The target is an anti-sigma regulatory factor (Ser/Thr protein kinase) from Actinomadura, and the binder is a nanobody.

Target sequence: MITTPDCLLLSMLASKAAPGLARTLTRARLHKWDCAHISDDAFLIASELITNAVAATPGEEIRYQCSRDVAGVLIAVWDASTVSPQPRPLVELTLDTLDVSEEHWDDNGGRGLPIVTALAAECGYSSDPTGGKWVWARLKP

Starting nanobody sequence: QVQLQESGGGLVQPGGSLRLSCAASGSLFIAYSMGWYRQPPGKQREWVATINPFGEIKYADSVKGRFAISRDNAKNTVYLQMNDLKPEDTAVYYCNARPPPDSSWGQGTQVTVSS

Every structure, contact and outcome described here was computed by a structure prediction model; none was measured in an assay.

The first design carried P99Y, in the CDR3 loop of the nanobody. Pro99 had no steady contact with the target. With Tyr99 in its place, the design was predicted to be on par with the starting nanobody, which stayed the current lead. The tyrosine did find partners, resting against the target's Gln65 and Leu74 and hydrogen-bonding to Ser67. Those contacts brought no predicted gain, a reminder that a fuller contact list is not the same as a better binder.

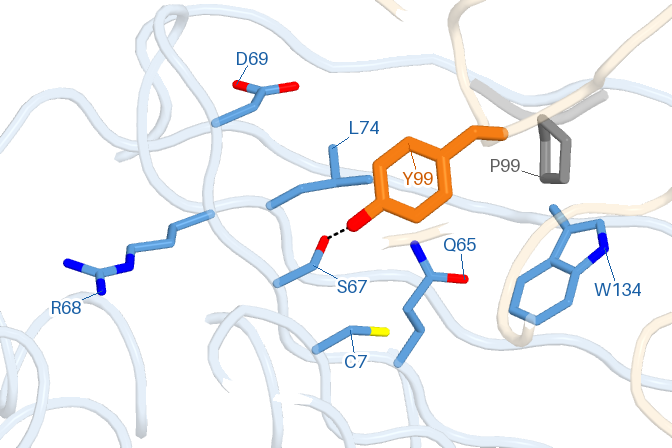
P99Y in the binder, with the old side chain in gray, the new one in orange and target residues including Gln65, Ser67 and Leu74 in blue. Throughout, dashed lines are the polar contacts of just the one model drawn; only those that persist from model to model count as bonds in the text.

Next came K58Q, in CDR2. The side chain of Lys58 hydrogen-bonded to the backbone of the target's Thr130 and also lay against that residue. Scoring K58Q suggested poorer binding to the target, so the starting nanobody remained the lead. Gln58 still rested against Thr130, but the hydrogen bond was gone, and nearby Thr50 of the binder let go of the target's Pro129. The lost hydrogen bond probably accounts for some of the drop.

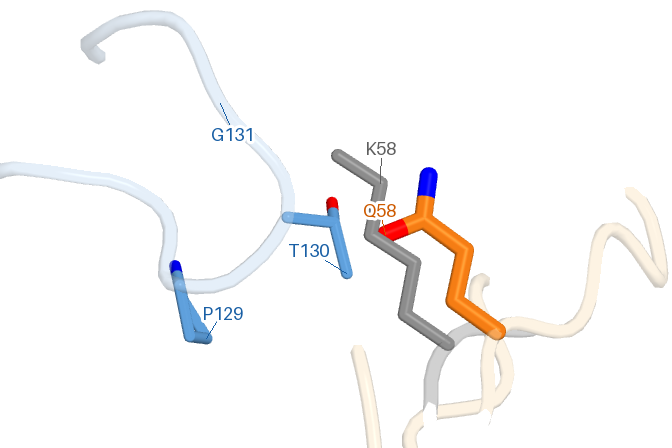
K58Q in the binder, beside the target's Pro129, Thr130 and Gly131.

R98Q returned to CDR3, where Arg98 sat against the target's Pro129. In the model, this replacement left the complex with the target essentially unchanged, and the lead did not move. Gln98 made only light contact with Ser127 and Pro129. Glutamine is polar like arginine but uncharged, so the positive charge was probably not essential here.

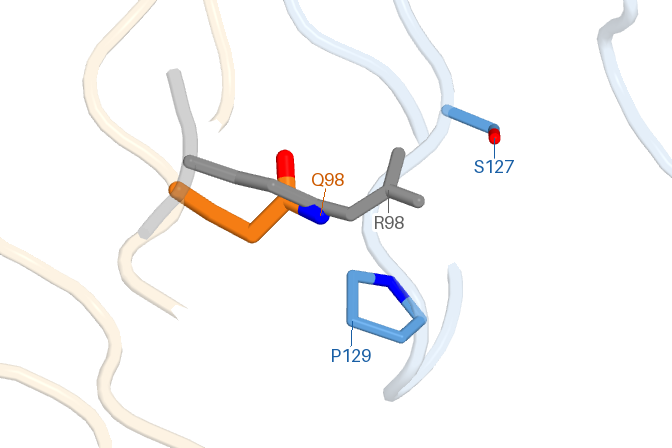
R98Q in the binder, beside the target's Ser127 and Pro129.

L28H changed a CDR1 residue. Leu28 lay against the target's Asp6. For predicted engagement of the target, the outcome was a loss, and the starting nanobody was kept. On paper His28 looked well placed: it touched Asp6 and Cys7 and hydrogen-bonded to the backbone of Arg68. The likely lesson is that a polar ring, even with a new hydrogen bond, did not make up for leucine's greasy side chain.

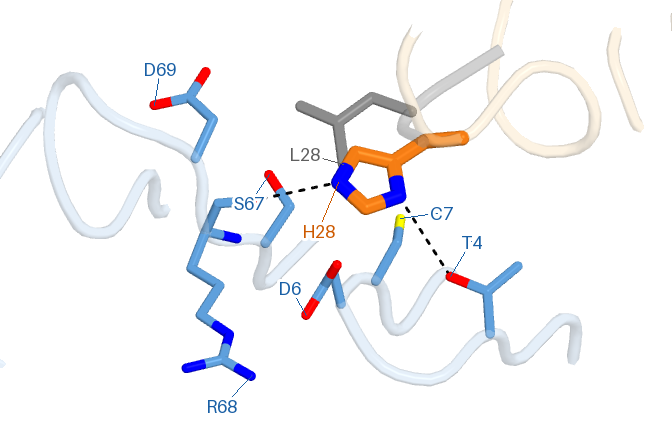
L28H in the binder, with the target's Asp6, Cys7 and Arg68 among the residues drawn.

L28Y tried a different ring at the same position, again replacing the leucine that sat against Asp6. Within the binder, this change was predicted to decrease affinity for the target, and the lead stayed as it was. The model could not place Tyr28 reliably, so there are no contacts from which to explain the result. Tyrosine is much bulkier than leucine, which may matter.

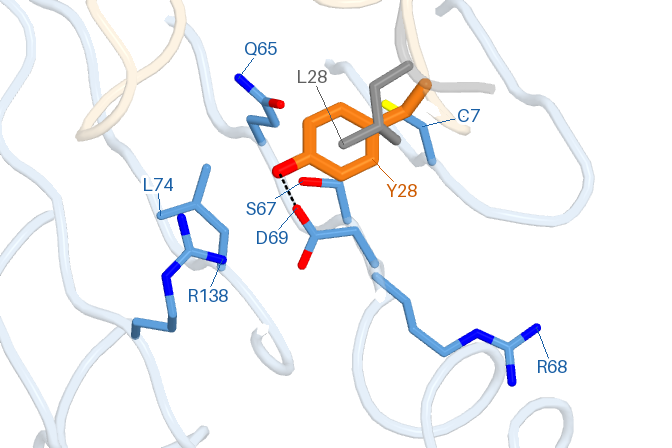
L28Y in the binder, with the target's Cys7, Gln65, Arg68 and Asp69 among the residues drawn.

P101T moved to the far end of CDR3, where Pro101 rested on the target's Trp136. The result was likely a much better binder than the starting nanobody, by a large predicted margin, and P101T became the current lead. Thr101 kept Trp136 and added Leu74. Around it, the binder's Pro100 reached Gln65 and Ala76, and Trp47, a framework residue, came to rest on Pro129, while Ile30 lost Thr4. Threonine's small side chain, part methyl and part hydroxyl, seems to suit this spot, perhaps partly by letting its neighbor Pro100 settle more fully.

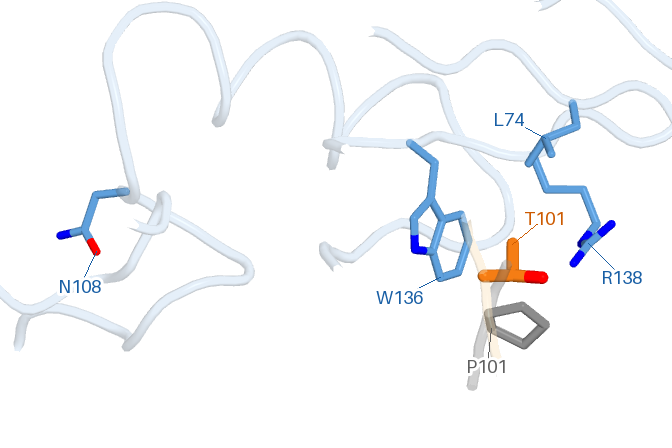
P101T in the binder, with the target's Leu74 and Trp136 among the residues drawn.

On that new background, N52S altered CDR2. Asn52 made light contact with the target's Arg63 and Thr130. Scoring N52S suggested poorer binding than the P101T lead, which was retained. Ser52 kept only the light touch on Arg63. Elsewhere Thr50 lost Thr130 and Trp47 lost Pro129, although Leu28 gained Cys7 and Ser67. Serine is shorter than asparagine, and that probably cost the design its reach toward Thr130.

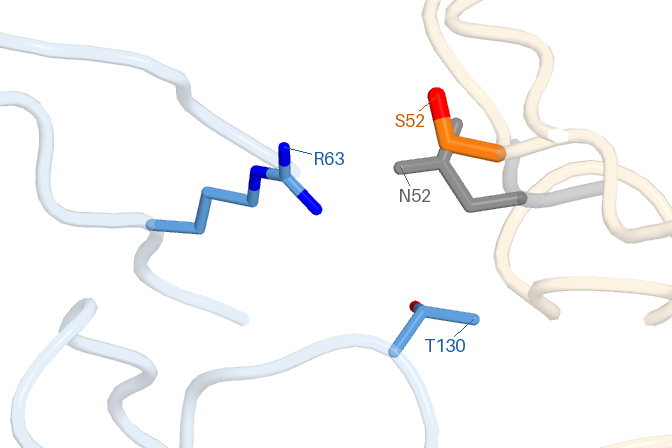
N52S in the binder, beside the target's Arg63 and Thr130.

L28N came back to the CDR1 leucine that lay against Asp6. The replacement was predicted to destabilize the complex with the target, and P101T remained the lead. Asn28 hydrogen-bonded to the backbone of Arg68 but no longer rested on Asp6, and Trp47 of the binder lost Pro129. As with histidine, the likely problem is a polar side chain where an apolar one did better.

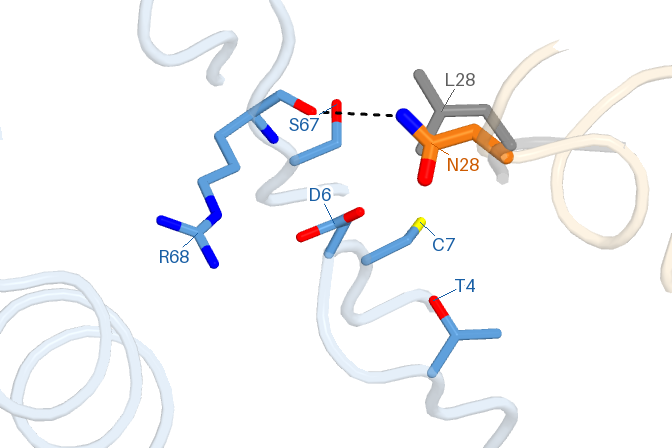
L28N in the binder, with the old binder laid onto the new pose, near the target's Thr4, Asp6, Cys7, Ser67 and Arg68.

R98E put an acid at the CDR3 position where arginine sat against Pro129. The predicted outcome for engagement of the target was a loss, and the lead was unchanged. Glu98 still touched Pro129, so that contact does not explain the drop. Reversing the charge probably does: the target's Asp128 lies in this same stretch of chain, and a second negative charge nearby would be unwelcome. Neutral glutamine had been tolerated here, though on the earlier background.

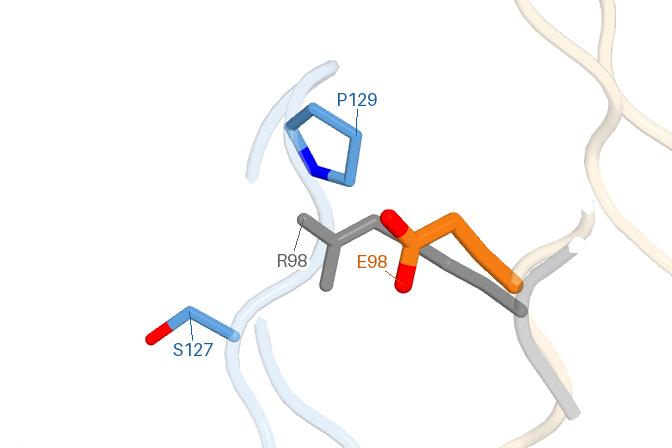
R98E in the binder, beside the target's Ser127 and Pro129.

P100Y tested the middle of the CDR3 contact. In the lead, Pro100 nestled among the target's Gln65, Leu74, Ala76, Trp134 and Trp136, and its backbone hydrogen-bonded to Ser126 and Trp136. This change was predicted to decrease the binder's affinity for the target, so P101T held its place. Tyr100 kept most of those neighbors but lost Ala76 and the backbone hydrogen bond to Ser126. Its much larger side chain was probably hard to fit without disturbing the loop.

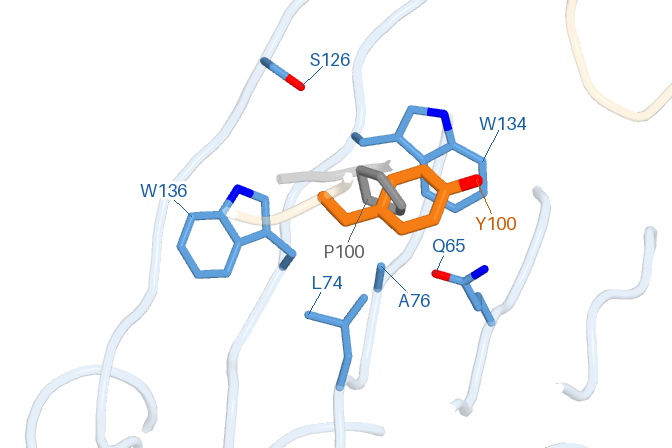
P100Y in the binder, among the target's Gln65, Leu74, Ala76, Ser126, Trp134 and Trp136.

P53L swapped one apolar residue for another in CDR2, where Pro53 rested on the target's Leu9. It was likely a far poorer binder than the current lead, which stayed in place. Leu53 held on to Leu9 and even added Trp134, while the neighboring Phe54 lost Ser11. These contacts hardly account for so large a predicted drop. One possibility is that the loop needs proline's rigidity.

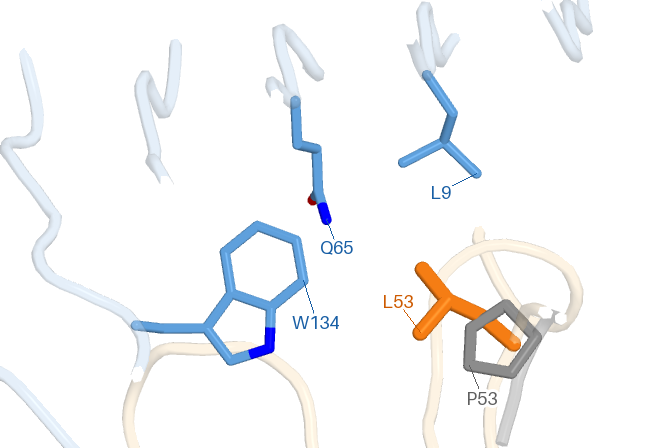
P53L in the binder, with the old binder laid onto the new pose, near the target's Leu9, Gln65 and Trp134.

P100H revisited the proline surrounded by Gln65, Leu74, Ala76 and the two tryptophans. Scoring P100H suggested much poorer binding to the target, and the lead did not change. The side chain of His100 hydrogen-bonded to Gln65, but contact with Leu74 was lost, along with the backbone hydrogen bond to Ser126. A polar ring in a largely apolar setting is the likely difficulty, and Tyr100 had also lost that backbone bond.

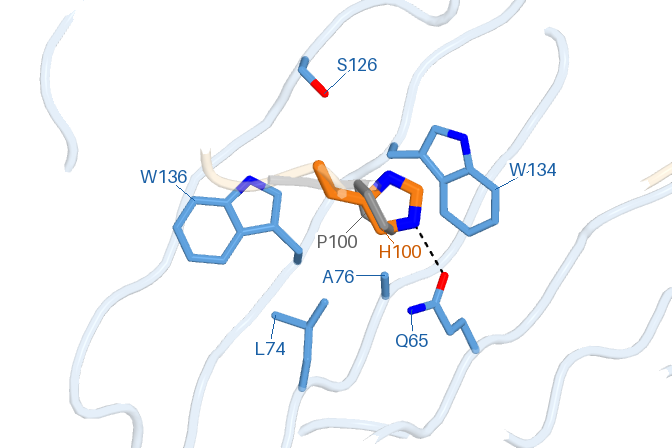
P100H in the binder, among the target's Gln65, Leu74, Ala76, Ser126, Trp134 and Trp136.

S33N concerned a CDR1 serine that hydrogen-bonded to the target's Asp128. The model expected the replacement to destabilize the complex, and P101T was kept. Asn33 preserved the hydrogen bond to Asp128, so that contact cannot explain the loss. Asparagine is larger than serine, and the site may have little room to spare.

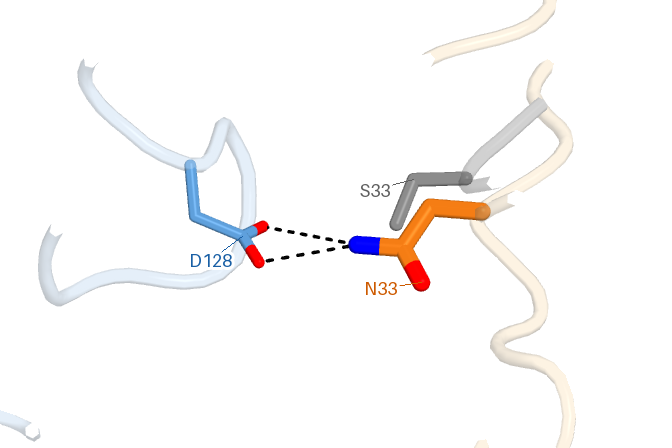
S33N in the binder, beside the target's Asp128.

L28Q put another polar side chain in place of the leucine beside Asp6. Its outcome for predicted engagement of the target was a loss, leaving the lead as it was. Gln28 brushed Thr4, Asp6, Cys7 and Arg68 without settling firmly on any of them, and Pro100 lost its contacts with Trp136. The polarity of glutamine again seems a poor match for this position.

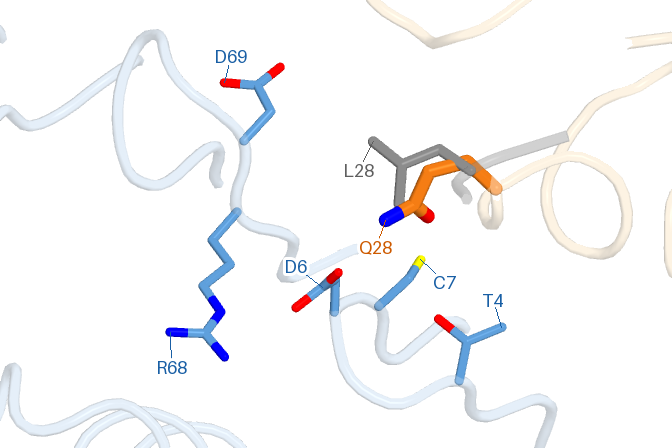
L28Q in the binder, near the target's Thr4, Asp6, Cys7, Arg68 and Asp69.

I30V made a small trim in CDR1, where Ile30 lay against the target's Ile2. Within the binder, this change was predicted to increase affinity for the target, and the design carrying both P101T and I30V became the current lead. Val30 made the same contact with Ile2, so the contact list does not explain the gain. Valine is slightly smaller and still apolar, which may simply fit better.

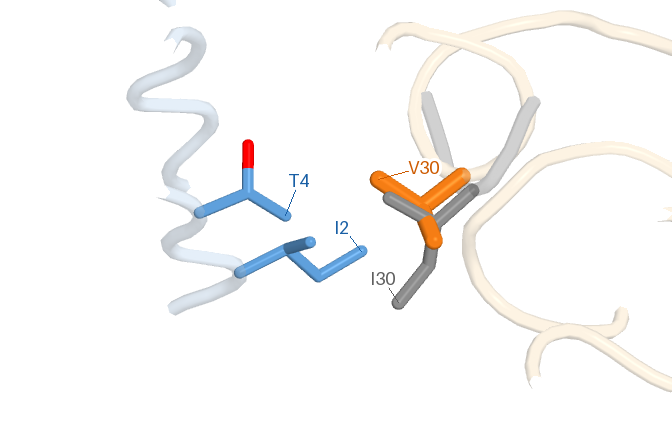
I30V in the binder, beside the target's Ile2 and Thr4.

S33A, made on this newer lead, removed the hydroxyl of the serine that bonded to Asp128. The design was likely a poorer binder than the lead, which was left unchanged. Ala33 had no steady contact with the target, and Asn52 also lost a hydrogen bond to Thr130. Losing the polar group that met Asp128 is the probable cause.

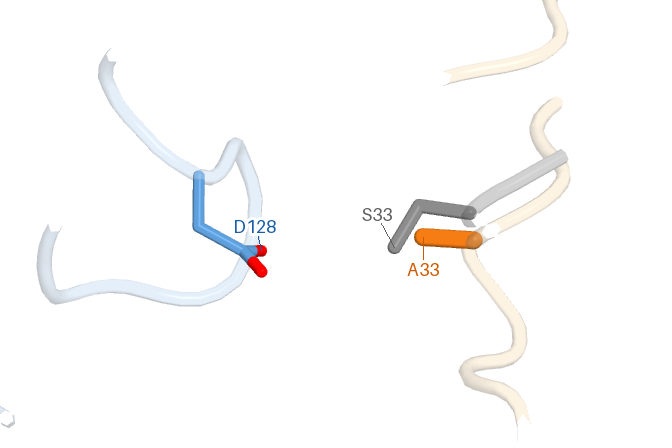
S33A in the binder, beside the target's Asp128.

The overall best was therefore the starting nanobody with P101T plus I30V, predicted to be far better than the start.

Final nanobody sequence: QVQLQESGGGLVQPGGSLRLSCAASGSLFVAYSMGWYRQPPGKQREWVATINPFGEIKYADSVKGRFAISRDNAKNTVYLQMNDLKPEDTAVYYCNARPPTDSSWGQGTQVTVSS

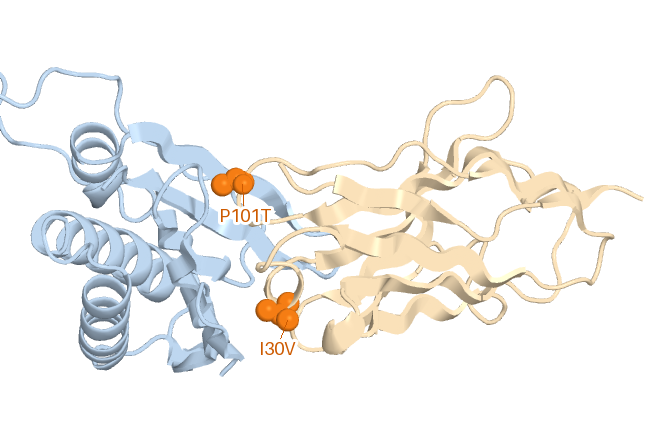
The whole final complex, with the target in pale blue, the binder in pale orange and the side chains that differ from the start shown as orange spheres.

Taken together, the predictions favor a binder that fills the target's apolar surface with compact side chains and places a few polar groups precisely. In CDR3, position 100 favors proline against Leu74, Ala76, Trp134 and Trp136; both rings tried there did worse. Beside it, threonine at 101 gave the largest predicted gain. In CDR1, position 28 favors leucine: histidine, asparagine and glutamine all fell short, as did bulky tyrosine, and new hydrogen bonds did not rescue the first two. Position 30 favors a small, branched apolar side chain against Ile2, with valine ahead of isoleucine.

Polar positions call for more exact matches. Serine at 33 suits Asp128, since both removing its hydroxyl and enlarging the side chain were costly. In CDR2, lysine at 58 and asparagine at 52 did better near Thr130 than the single alternative tried at each, and proline at 53 did far better than leucine. Position 98 accepts arginine or, on the starting background, glutamine, but an acid there is best avoided. Position 99 looks permissive, with tyrosine and proline about equal. Phe54, against Ile2, Leu9 and Arg63, and Glu56, paired with Arg63 despite Glu61 nearby, were never varied, so their importance is only suggested by their contacts.